# Fitting a minibinder to a bacterial cyclic nucleotide-binding domain

How do you grip a surface that is both greasy and charged? Our site, on a bacterial cyclic nucleotide-binding domain protein, mixes leucines, isoleucines and tyrosines with acids and bases. A binder has to cover the hydrophobic groups while leaving every charge with a partner or with water.

All the structures and binding effects we discuss are computed, and none is measured.

Here is the target: MFNFKKRENDQWSKTMFKRKFVEILSETKVFQGMTREELKTISKHCKRINFEKGEVLIGIDQEPPGFFIVIHGRLKVMLPQHVAGRKEQRISAVNLNVLHEGDCFGEYSLIEKTRTTASVVAEEPGEALKIPSADFDRVLADDRMAKIIYQNILQILIKRLRKKESELDLVLLAA

And here is our 71-residue, three-helix starting binder: DDLEEREQIRAVLRILESVLDLFNFNDDDDDDDDDDDDDDRKLLAIFRSVFRLLSSQFSGNEYLQALLFVI

Here is the predicted structure of the unmutated complex.
Amino acid sequence: MFNFKKRENDQWSKTMFKRKFVEILSETKVFQGMTREELKTISKHCKRINFEKGEVLIGIDQEPPGFFIVIHGRLKVMLPQHVAGRKEQRISAVNLNVLHEGDCFGEYSLIEKTRTTASVVAEEPGEALKIPSADFDRVLADDRMAKIIYQNILQILIKRLRKKESELDLVLLAA
Amino acid sequence: DDLEEREQIRAVLRILESVLDLFNFNDDDDDDDDDDDDDDRKLLAIFRSVFRLLSSQFSGNEYLQALLFVI
């Protein structure tokens, strides 16, 4: 019963939500400055995925699976307590960030072709857009699109690092 | 330790802000320049080098490497 309903919803969802992908992309910081035609091109690479509470969308120390945009739901970015092959383990898992609707994740490892450095785990059921790694590479093969994406990621990274610097300033002052 | 992390972040920020200034400087040069492919290629090469440097600069700091992952 549940599998039958899920299959029907997936087919219906693909038809219905394909018209919305360009809107989601246009509101995404990584794609700011793209034309509507460029967003339509990117949308053809998007897949809608569903996730359950506790589902691991990206595991640490793995090949990057793709670029994700949260449609709804909430996820955690974590450093797990136990990492295979490591001599010393953390006392507990570390929550680095909480991802909400409109947030993106997974893009840095795709650009650098590096293994993932954190895990992303769903805190509640939800949906995300996924652009698989190979398709993201195709988007980056267009020089104008790549320039926009890199510039936007650079601005996002600067903002995040400035925030972390300010937090460390407060911690070091209190010590 | 927290002091070392802050100094690593400050070093990276100086690099990233300089690269961002290069993007803004090239965007302002807009008067009859139709040679977009060469400028875009130069910026892409710089950008790829910057991302490579970020990976190296945070080497050995799992927390800072994870910050890059989320973006």
């Amino acid at each position: 019963m549940f599998n039958f309903k899920k299959r029907e919803n997936d087919q219906w969802s693909k038809t219905m939500f394909k018209r919305k992908f360009v809107e989601i992309l246009s509101e995404t910081k990584v794609f700011q400055g793209m034309t509507r035609e460029e967003l339509k091109t990117i949308s053809k690479h998007c897949k809608r995925i569903n996730f359950e509470k506790g589902e691991v969308l990206i595991g640490i120390d793995q090949e990057p699976p793709g670029f994700f945009i949260v449609i709804h739901g909430r996820l955690k970015v974590m450093l797990p307590q136990h990492v295979a092959g490591r001599k010393e383990q953390r006392i507990s898992a570390v929550n680095l960030n909480v991802l909400h609707e409109g947030d993106c994740f997974g893009e840095y490892s795709l650009i650098e072709k590096t293994r993932t450095t954190a895990s992303v785990v769903a805190e509640e059921p939800g949906e995300a857009l996924k652009i698989p790694s190979a398709d993201f590479d195709r988007v980056l093969a267009d020089d104008r699109m790549a320039k926009i994406i890199y510039q936007n990621i650079l601005q996002i990274l600067i903002k995040r690092l400035r925030k972390k610097e300010s937090e460390l300033d407060l911690v070091l002052l209190a010590a | 330790d927290d002091l070392e992390e802050r100094e690593q972040i400050r070093a990276v920020l100086r690099i990233l802000e300089s690269v961002l200034d290069l993007f803004n400087f090239n965007d302002d040069d807009d008067d009859d320049d139709d040679d977009d492919d060469d400028d875009d290629r130069k910026l892409l090469a710089i950008f790829r080098s910057v991302f490579r440097l970020l990976s190296s600069q945070f080497s050995g700091n799992e927390y800072l490497q994870a910050l890059l992952f989320v973006i």

Each step makes swaps in the best design so far, the baseline. The swapped residues are always the binder's, and the partners they touch are the target's.

## 1. Phe23Thr/Glu62Met

Phe23, in helix 1, rests on Lys147 and Gln151. Glu62, in helix 3, touches Leu79 and forms salt bridges with Arg86 and Arg90. Under these swaps, the predicted interface becomes neither stronger nor weaker, so we keep the baseline. Thr23 only grazes Gln151, and Met62 finds Val83. Those salt bridges seem dispensable.

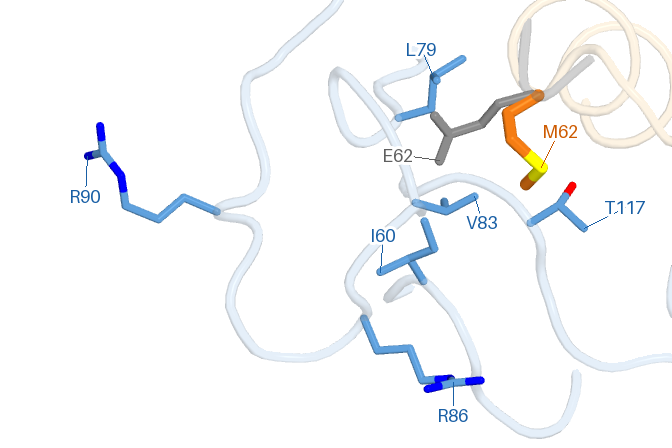
Glu62Met near Val83, Arg86 and Arg90, with the old side chain gray, the new one orange and target residues blue. The close-ups each come from a single predicted structure, whose polar contacts are dashed; the text follows the consensus of the predictions, so the two can differ.

## 2. Leu13Glu/Arg41Met/Glu62Arg/Leu68Lys

Leu13 lies against Ile158, Leu161 and Arg162, and Leu68 against Tyr108 and Leu157. Arg41, in helix 2, brushes Asp143, while Glu62 holds its arginines. In the model, these swaps appear to impair binding severely. Glu13 pairs with Arg162 but loses Ile158 and approaches the like-charged Glu165. Lys68 loses Leu157, and the other two touch little. Putting charges on hydrophobic surface is the likely cost.

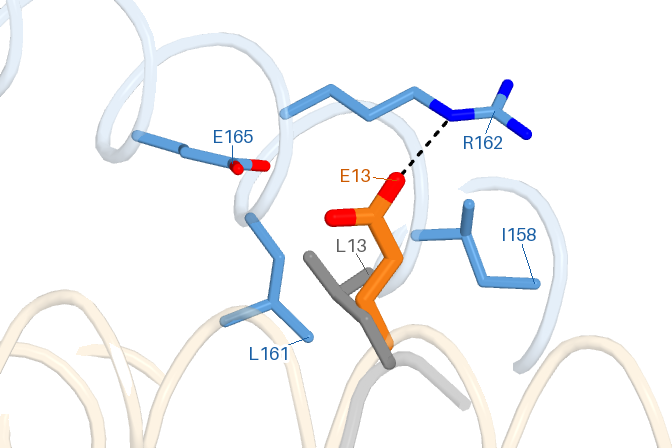
Leu13Glu with Ile158, Leu161, Arg162 and Glu165.

## 3. Asp27Asn/Arg52Tyr/Glu62Tyr/Gln65Ser

Asp27 pairs with Lys147, and Glu62 with the arginines. Arg52 and Gln65 make backbone hydrogen bonds with Glu112 and Thr117, respectively. Predicted affinity is maintained, and the baseline stays. Asn27 hydrogen-bonds to Lys147 and Gln151, Tyr62 lies on Leu79 and Gln81, and the other two largely let go. A neutral polar group apparently serves at 27.

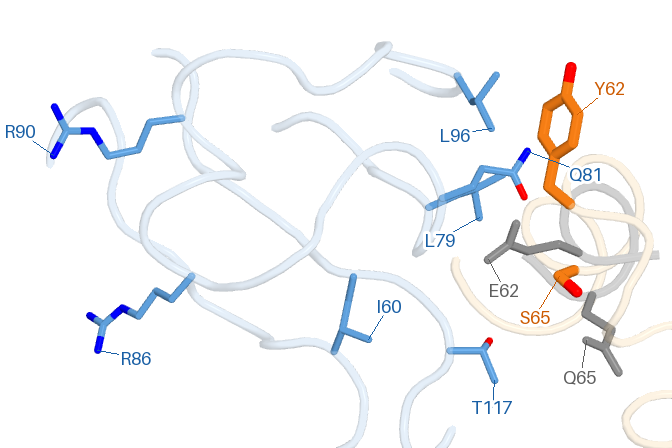
Glu62Tyr and Gln65Ser near Leu79, Gln81 and Thr117.

## 4. Arg48Lys/Phe69Leu

Arg48 skims Glu112 and Tyr150, while Phe69 sits among Ile58, Thr116 and Ala118. The computed outcome is a wash, and neither swap is kept. Lys48 leans on Tyr150, and Leu69 moves to Tyr108 and Thr117, perhaps trading one patch for an equivalent one.

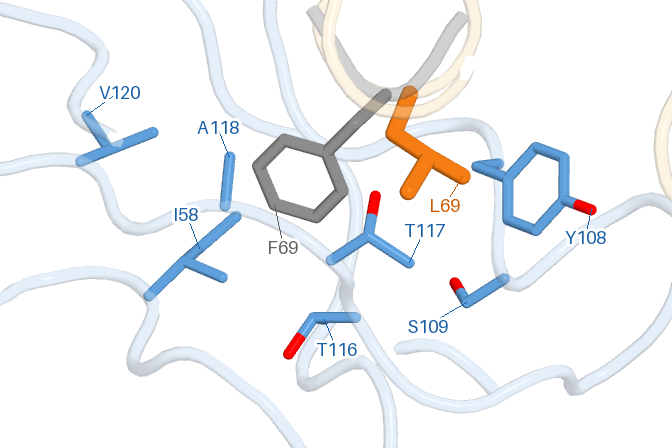
Phe69Leu with Ile58, Tyr108, Thr117 and Ala118.

## 5. Leu16Asn/Asp40Pro

Leu16 covers Leu154 and Ile158, and Asp40 pairs with Lys147. Predicted binding goes down sharply. The model cannot place this binder reliably, so we have no contacts to read. An amide on a greasy patch could be responsible, as could a proline disturbing helix 2.

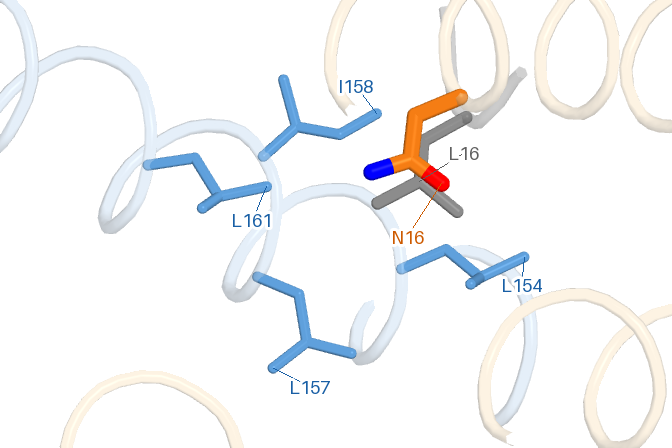
Leu16Asn with Leu154, Leu157, Ile158 and Leu161.

## 6. Leu20Arg/Ala66Val/Phe69Leu/Val70Gly

Leu20 touches Leu154, Gln155 and Ile158. Near the binder's C terminus, Ala66 meets Leu79, Phe69 sits by Ile58, and Val70 meets Val77. The modelled interface becomes stronger, and this is our new baseline.

Arg20 keeps Leu154 and Ile158, despite the nearby positive Arg162. Val66 reaches Leu96, Thr117 and Ala118, Leu69 takes Tyr108, and Gly70 touches little. The binder's Ile71 now makes backbone hydrogen bonds with Glu107 and Tyr108. A reseated tail may explain the gain, but no single swap can claim it.

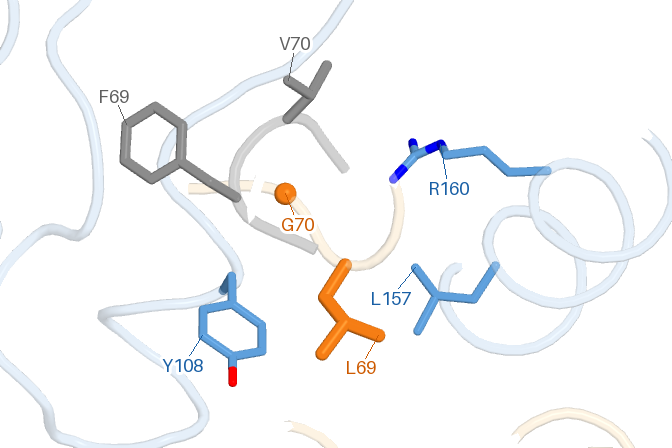
Phe69Leu and Val70Gly near Tyr108, Leu157 and Arg160, with the old binder laid onto the new pose.

## 7. Arg6Glu/Arg52Lys

Arg6 lies along Leu168 and Leu172 and pairs with Asp169. Arg52 touches Glu112 and hydrogen-bonds to its backbone. These swaps appear to impair predicted binding. Lys52 still bonds with Glu112, and Glu6 keeps both leucines, but its acid now faces Glu165 and Asp169. Repulsion is the natural suspect.

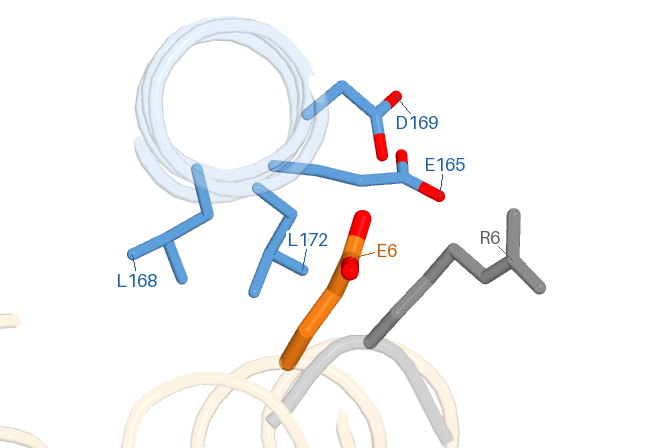
Arg6Glu with Glu165, Leu168, Asp169 and Leu172.

## 8. Phe51His/Leu54Pro/Glu62Asp/Gln65Glu

Phe51 nestles among Tyr108, Ile111, Glu112 and Leu157, which Leu54 also grazes. Glu62 holds both arginines, and Gln65 hydrogen-bonds to Tyr108. Computed affinity decreases steeply. The binder shifts, and neither His51 nor Pro54 holds a contact, although Asp62 keeps its bridges and Glu65 bonds to Thr117. The trouble probably lies in helix 2, which loses a hydrophobic ring and acquires a proline.

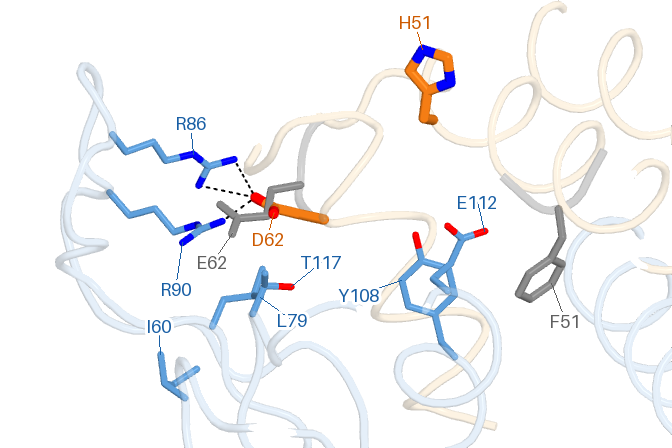
Glu62Asp and Phe51His near Arg86, Arg90, Tyr108 and Glu112.

## 9. Arg20Asn/Asp27Met

Arg20 lies over Leu154 and Ile158, while Asp27 pairs with Lys147 and hydrogen-bonds to Gln151. The predicted outcome is a loss. Asn20 keeps both neighbours, but Met27 scarcely reaches its own. Methionine cannot replace those polar bonds as asparagine did earlier, which may be what matters.

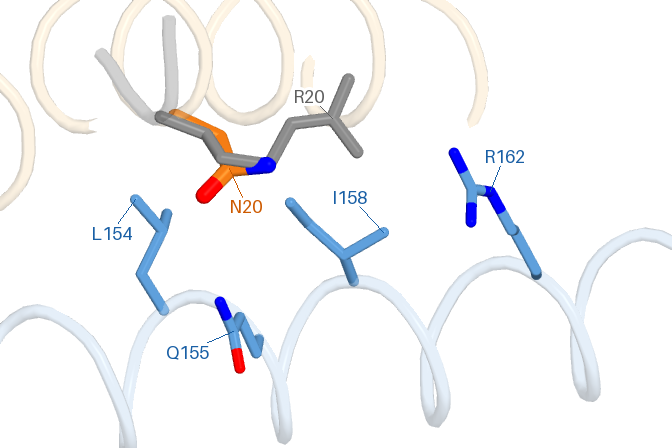
Arg20Asn with Leu154, Ile158 and Arg162.

## 10. Arg48Leu/Glu62Leu/Leu64Ala/Gly70Glu

Arg48 hydrogen-bonds to Tyr150, and Glu62 holds its arginines. Leu64 just reaches Lys164, and Gly70 skims Tyr108, Thr117 and Arg160. Modelled binding goes down a long way. The binder moves, and the first three new residues touch little or nothing. Glu70 finds Lys29 and Arg160, perhaps drawing the tail out of place.

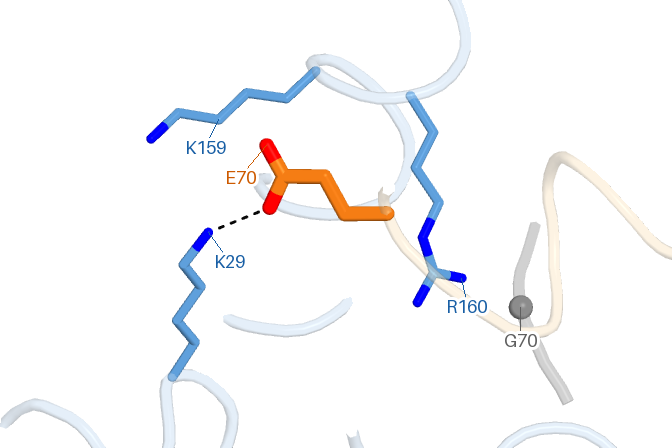
Gly70Glu near Lys29 and Arg160, with the old binder laid onto the new pose.

## 11. Arg6His/Val12Ile/Leu16Gly/Phe47Asn

Arg6 pairs with Asp169, and Val12 touches Leu161. Leu16 covers Leu154, Leu157 and Ile158, and Phe47 covers Tyr150 and Leu154. The predicted interface becomes neither stronger nor weaker, so the baseline stands. His6 hydrogen-bonds to Asp169, Ile12 keeps Leu161, Gly16 barely reaches Ile158, and Asn47 bonds to the Lys147 backbone. The contacts do not explain why losing so much packing is tolerated.

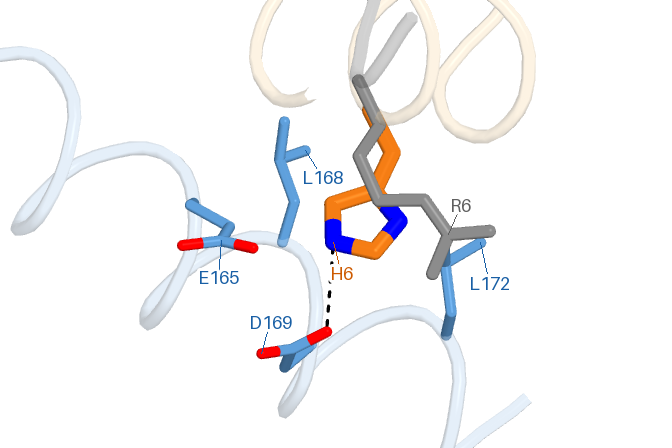
Arg6His with Glu165, Leu168, Asp169 and Leu172.

## 12. Arg6Lys/Arg10Leu/Leu44Phe/Gln65Glu

Both arginines pair with Asp169, and Arg10 also with Glu165. Leu44 touches Asp143, Ala146, Lys147 and Tyr150, while Gln65 bonds to Tyr108. The swaps appear to impair computed binding. In a shifted pose, Phe44 keeps all four neighbours and Lys6 keeps Asp169, but loses Leu168 and Leu172. Leu10 cannot form salt bridges, and Glu65 moves to Leu79. Several small costs may be adding up.

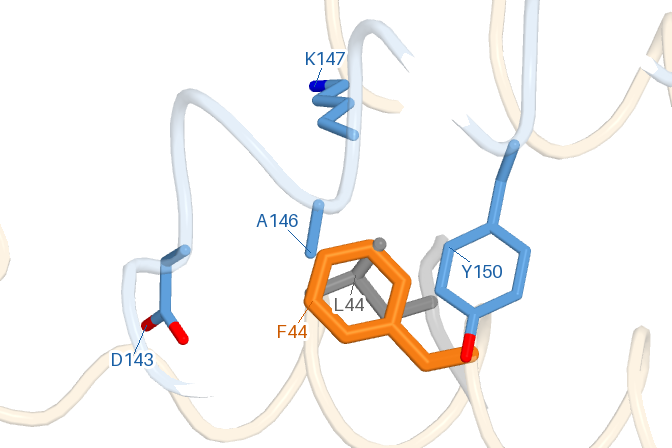
Leu44Phe with Asp143, Ala146, Lys147 and Tyr150.

## 13. Arg10Tyr/Asp27Ser/Ser55Leu/Leu68Met

Arg10 holds its two acids, Asp27 holds Lys147 and Gln151, and Ser55 brushes Tyr108 and Glu112. Leu68 now lies against Arg160, Leu161 and Lys164, with a backbone hydrogen bond to Arg160. Predicted affinity decreases greatly. Tyr10 and Ser27 barely reach their partners, Leu55 meets Glu112, and Met68 moves to Leu157. Losing three attachments together probably outweighs the new packing.

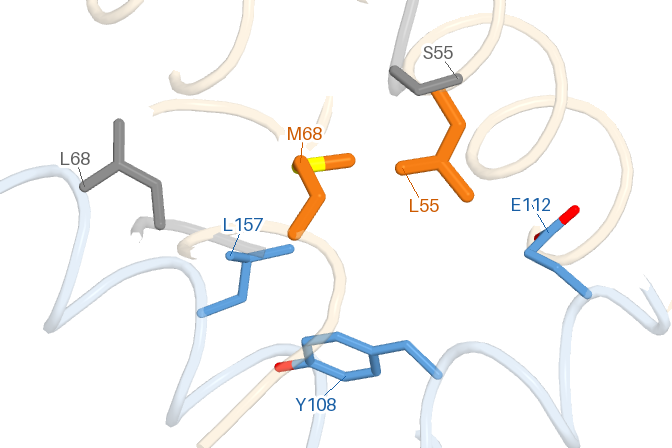
Leu68Met and Ser55Leu near Tyr108, Glu112 and Leu157, with the old binder laid onto the new pose.

## 14. Glu62Tyr/Leu68Arg

Glu62 again starts on Arg86 and Arg90, and Leu68 on Arg160, Leu161 and Lys164. The modelled outcome is a loss. The binder shifts, with Tyr62 on Leu79 and Arg68 turning to Tyr108 and pairing with Glu112. Since Tyr62 was tolerated in step 3, suspicion falls on Arg68, a positive charge poorly suited to leucine's seat between two bases.

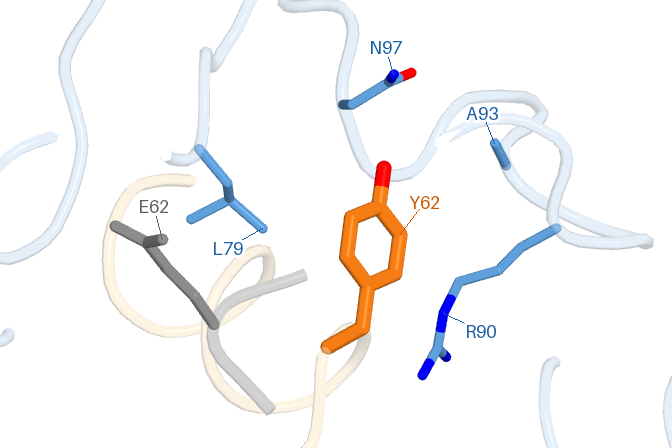
Glu62Tyr near Leu79 and Arg90, with the old binder laid onto the new pose.

## 15. Ile9Val/Ile71Val

Ile9 touches Leu161, Lys164 and Glu165. Ile71 touches Val77 and Ala118, its backbone bonded to Glu107 and Tyr108. Predicted binding goes up, and both swaps enter the baseline. Val9 gives up Lys164. Val71 adds Ile58 and Val120, and its backbone now bonds to Tyr108 and Ser109. The smaller side chain may fit this hydrophobic pocket better, though neither swap is tested alone.

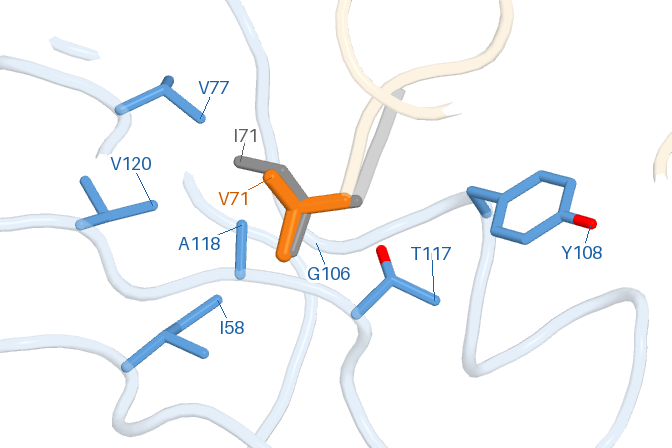
Ile71Val with Ile58, Val77, Tyr108, Ala118 and Val120.

## 16. Leu16Phe/Val71Ala

Leu16 covers Leu154, Leu157, Ile158 and Leu161, and Val71 occupies the pocket we just saw. The computed interface becomes much weaker. Phe16 keeps all four neighbours, but Ala71 leaves the pocket and makes only a backbone hydrogen bond with Arg160. A methyl group is probably too small to anchor the tail, though crowding by Phe16 could contribute.

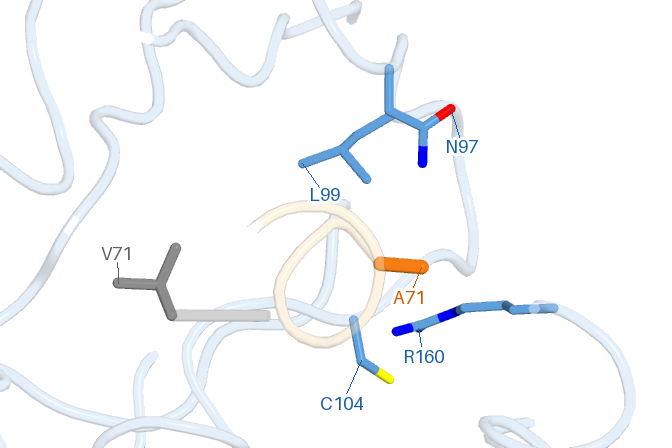
Val71Ala near Asn97, Leu99, Cys104 and Arg160, with the old binder laid onto the new pose.

## 17. Arg10Lys/Asn26Val

Arg10 pairs with Glu165 and Asp169, and Asn26 hydrogen-bonds to Lys147. These swaps appear to have no effect on predicted binding, and we keep the baseline. Lys10 touches Glu165 without either bridge, and Val26 only grazes Lys147. Positive charge near the acids may be enough, without exact pairing.

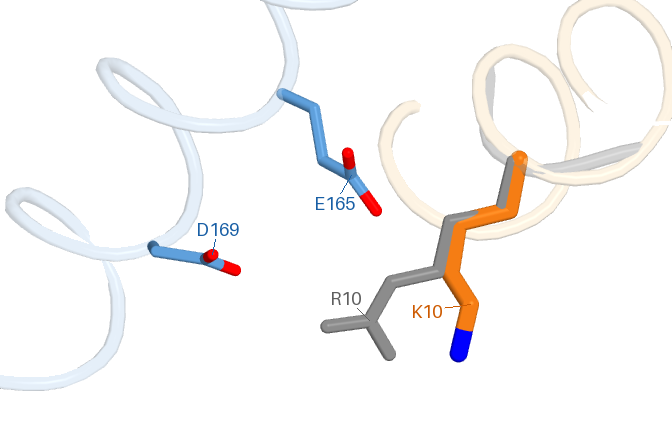
Arg10Lys with Glu165 and Asp169.

## What this target wants

Our best design comes from step 15 and carries Ile9Val/Leu20Arg/Ala66Val/Phe69Leu/Val70Gly/Ile71Val. Its modelled interface is confident, and it is predicted to bind better than the start.

Its sequence is: DDLEEREQVRAVLRILESVRDLFNFNDDDDDDDDDDDDDDRKLLAIFRSVFRLLSSQFSGNEYLQVLLLGV

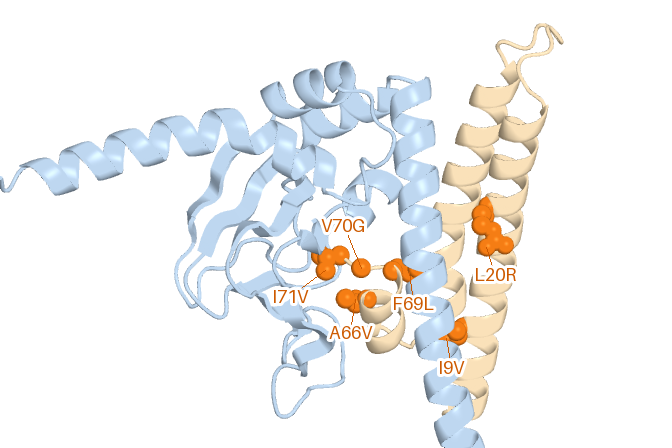
The whole final complex, with the target pale blue, the binder pale orange and side chains that differ from the start as orange spheres.

Because the swaps come in groups, advice on any one position is an inference. The predictions favor a compact tail on the binder, with Val66, Leu69, Gly70 and Val71, the last filling the target's pocket of Ile58, Val77, Ala118 and Val120. They also favor the binder's hydrophobic Leu13, Phe51 and Leu68 against the target's helices. Every design replacing one of those three loses predicted affinity.

Among the binder's polar positions, they favor a base or hydrogen-bond donor at 6 and a base at 10, facing the target's Glu165 and Asp169. At 27, they favor aspartate or asparagine, facing the target's Lys147 and Gln151. Binder positions 23, 47 and 62 look more forgiving.

The predictions argue against an acid at binder position 6, charges at 13 or 68, prolines in helix 2, and alanine at 71. A new salt bridge does not seem to repay the loss of a well-seated hydrophobic side chain.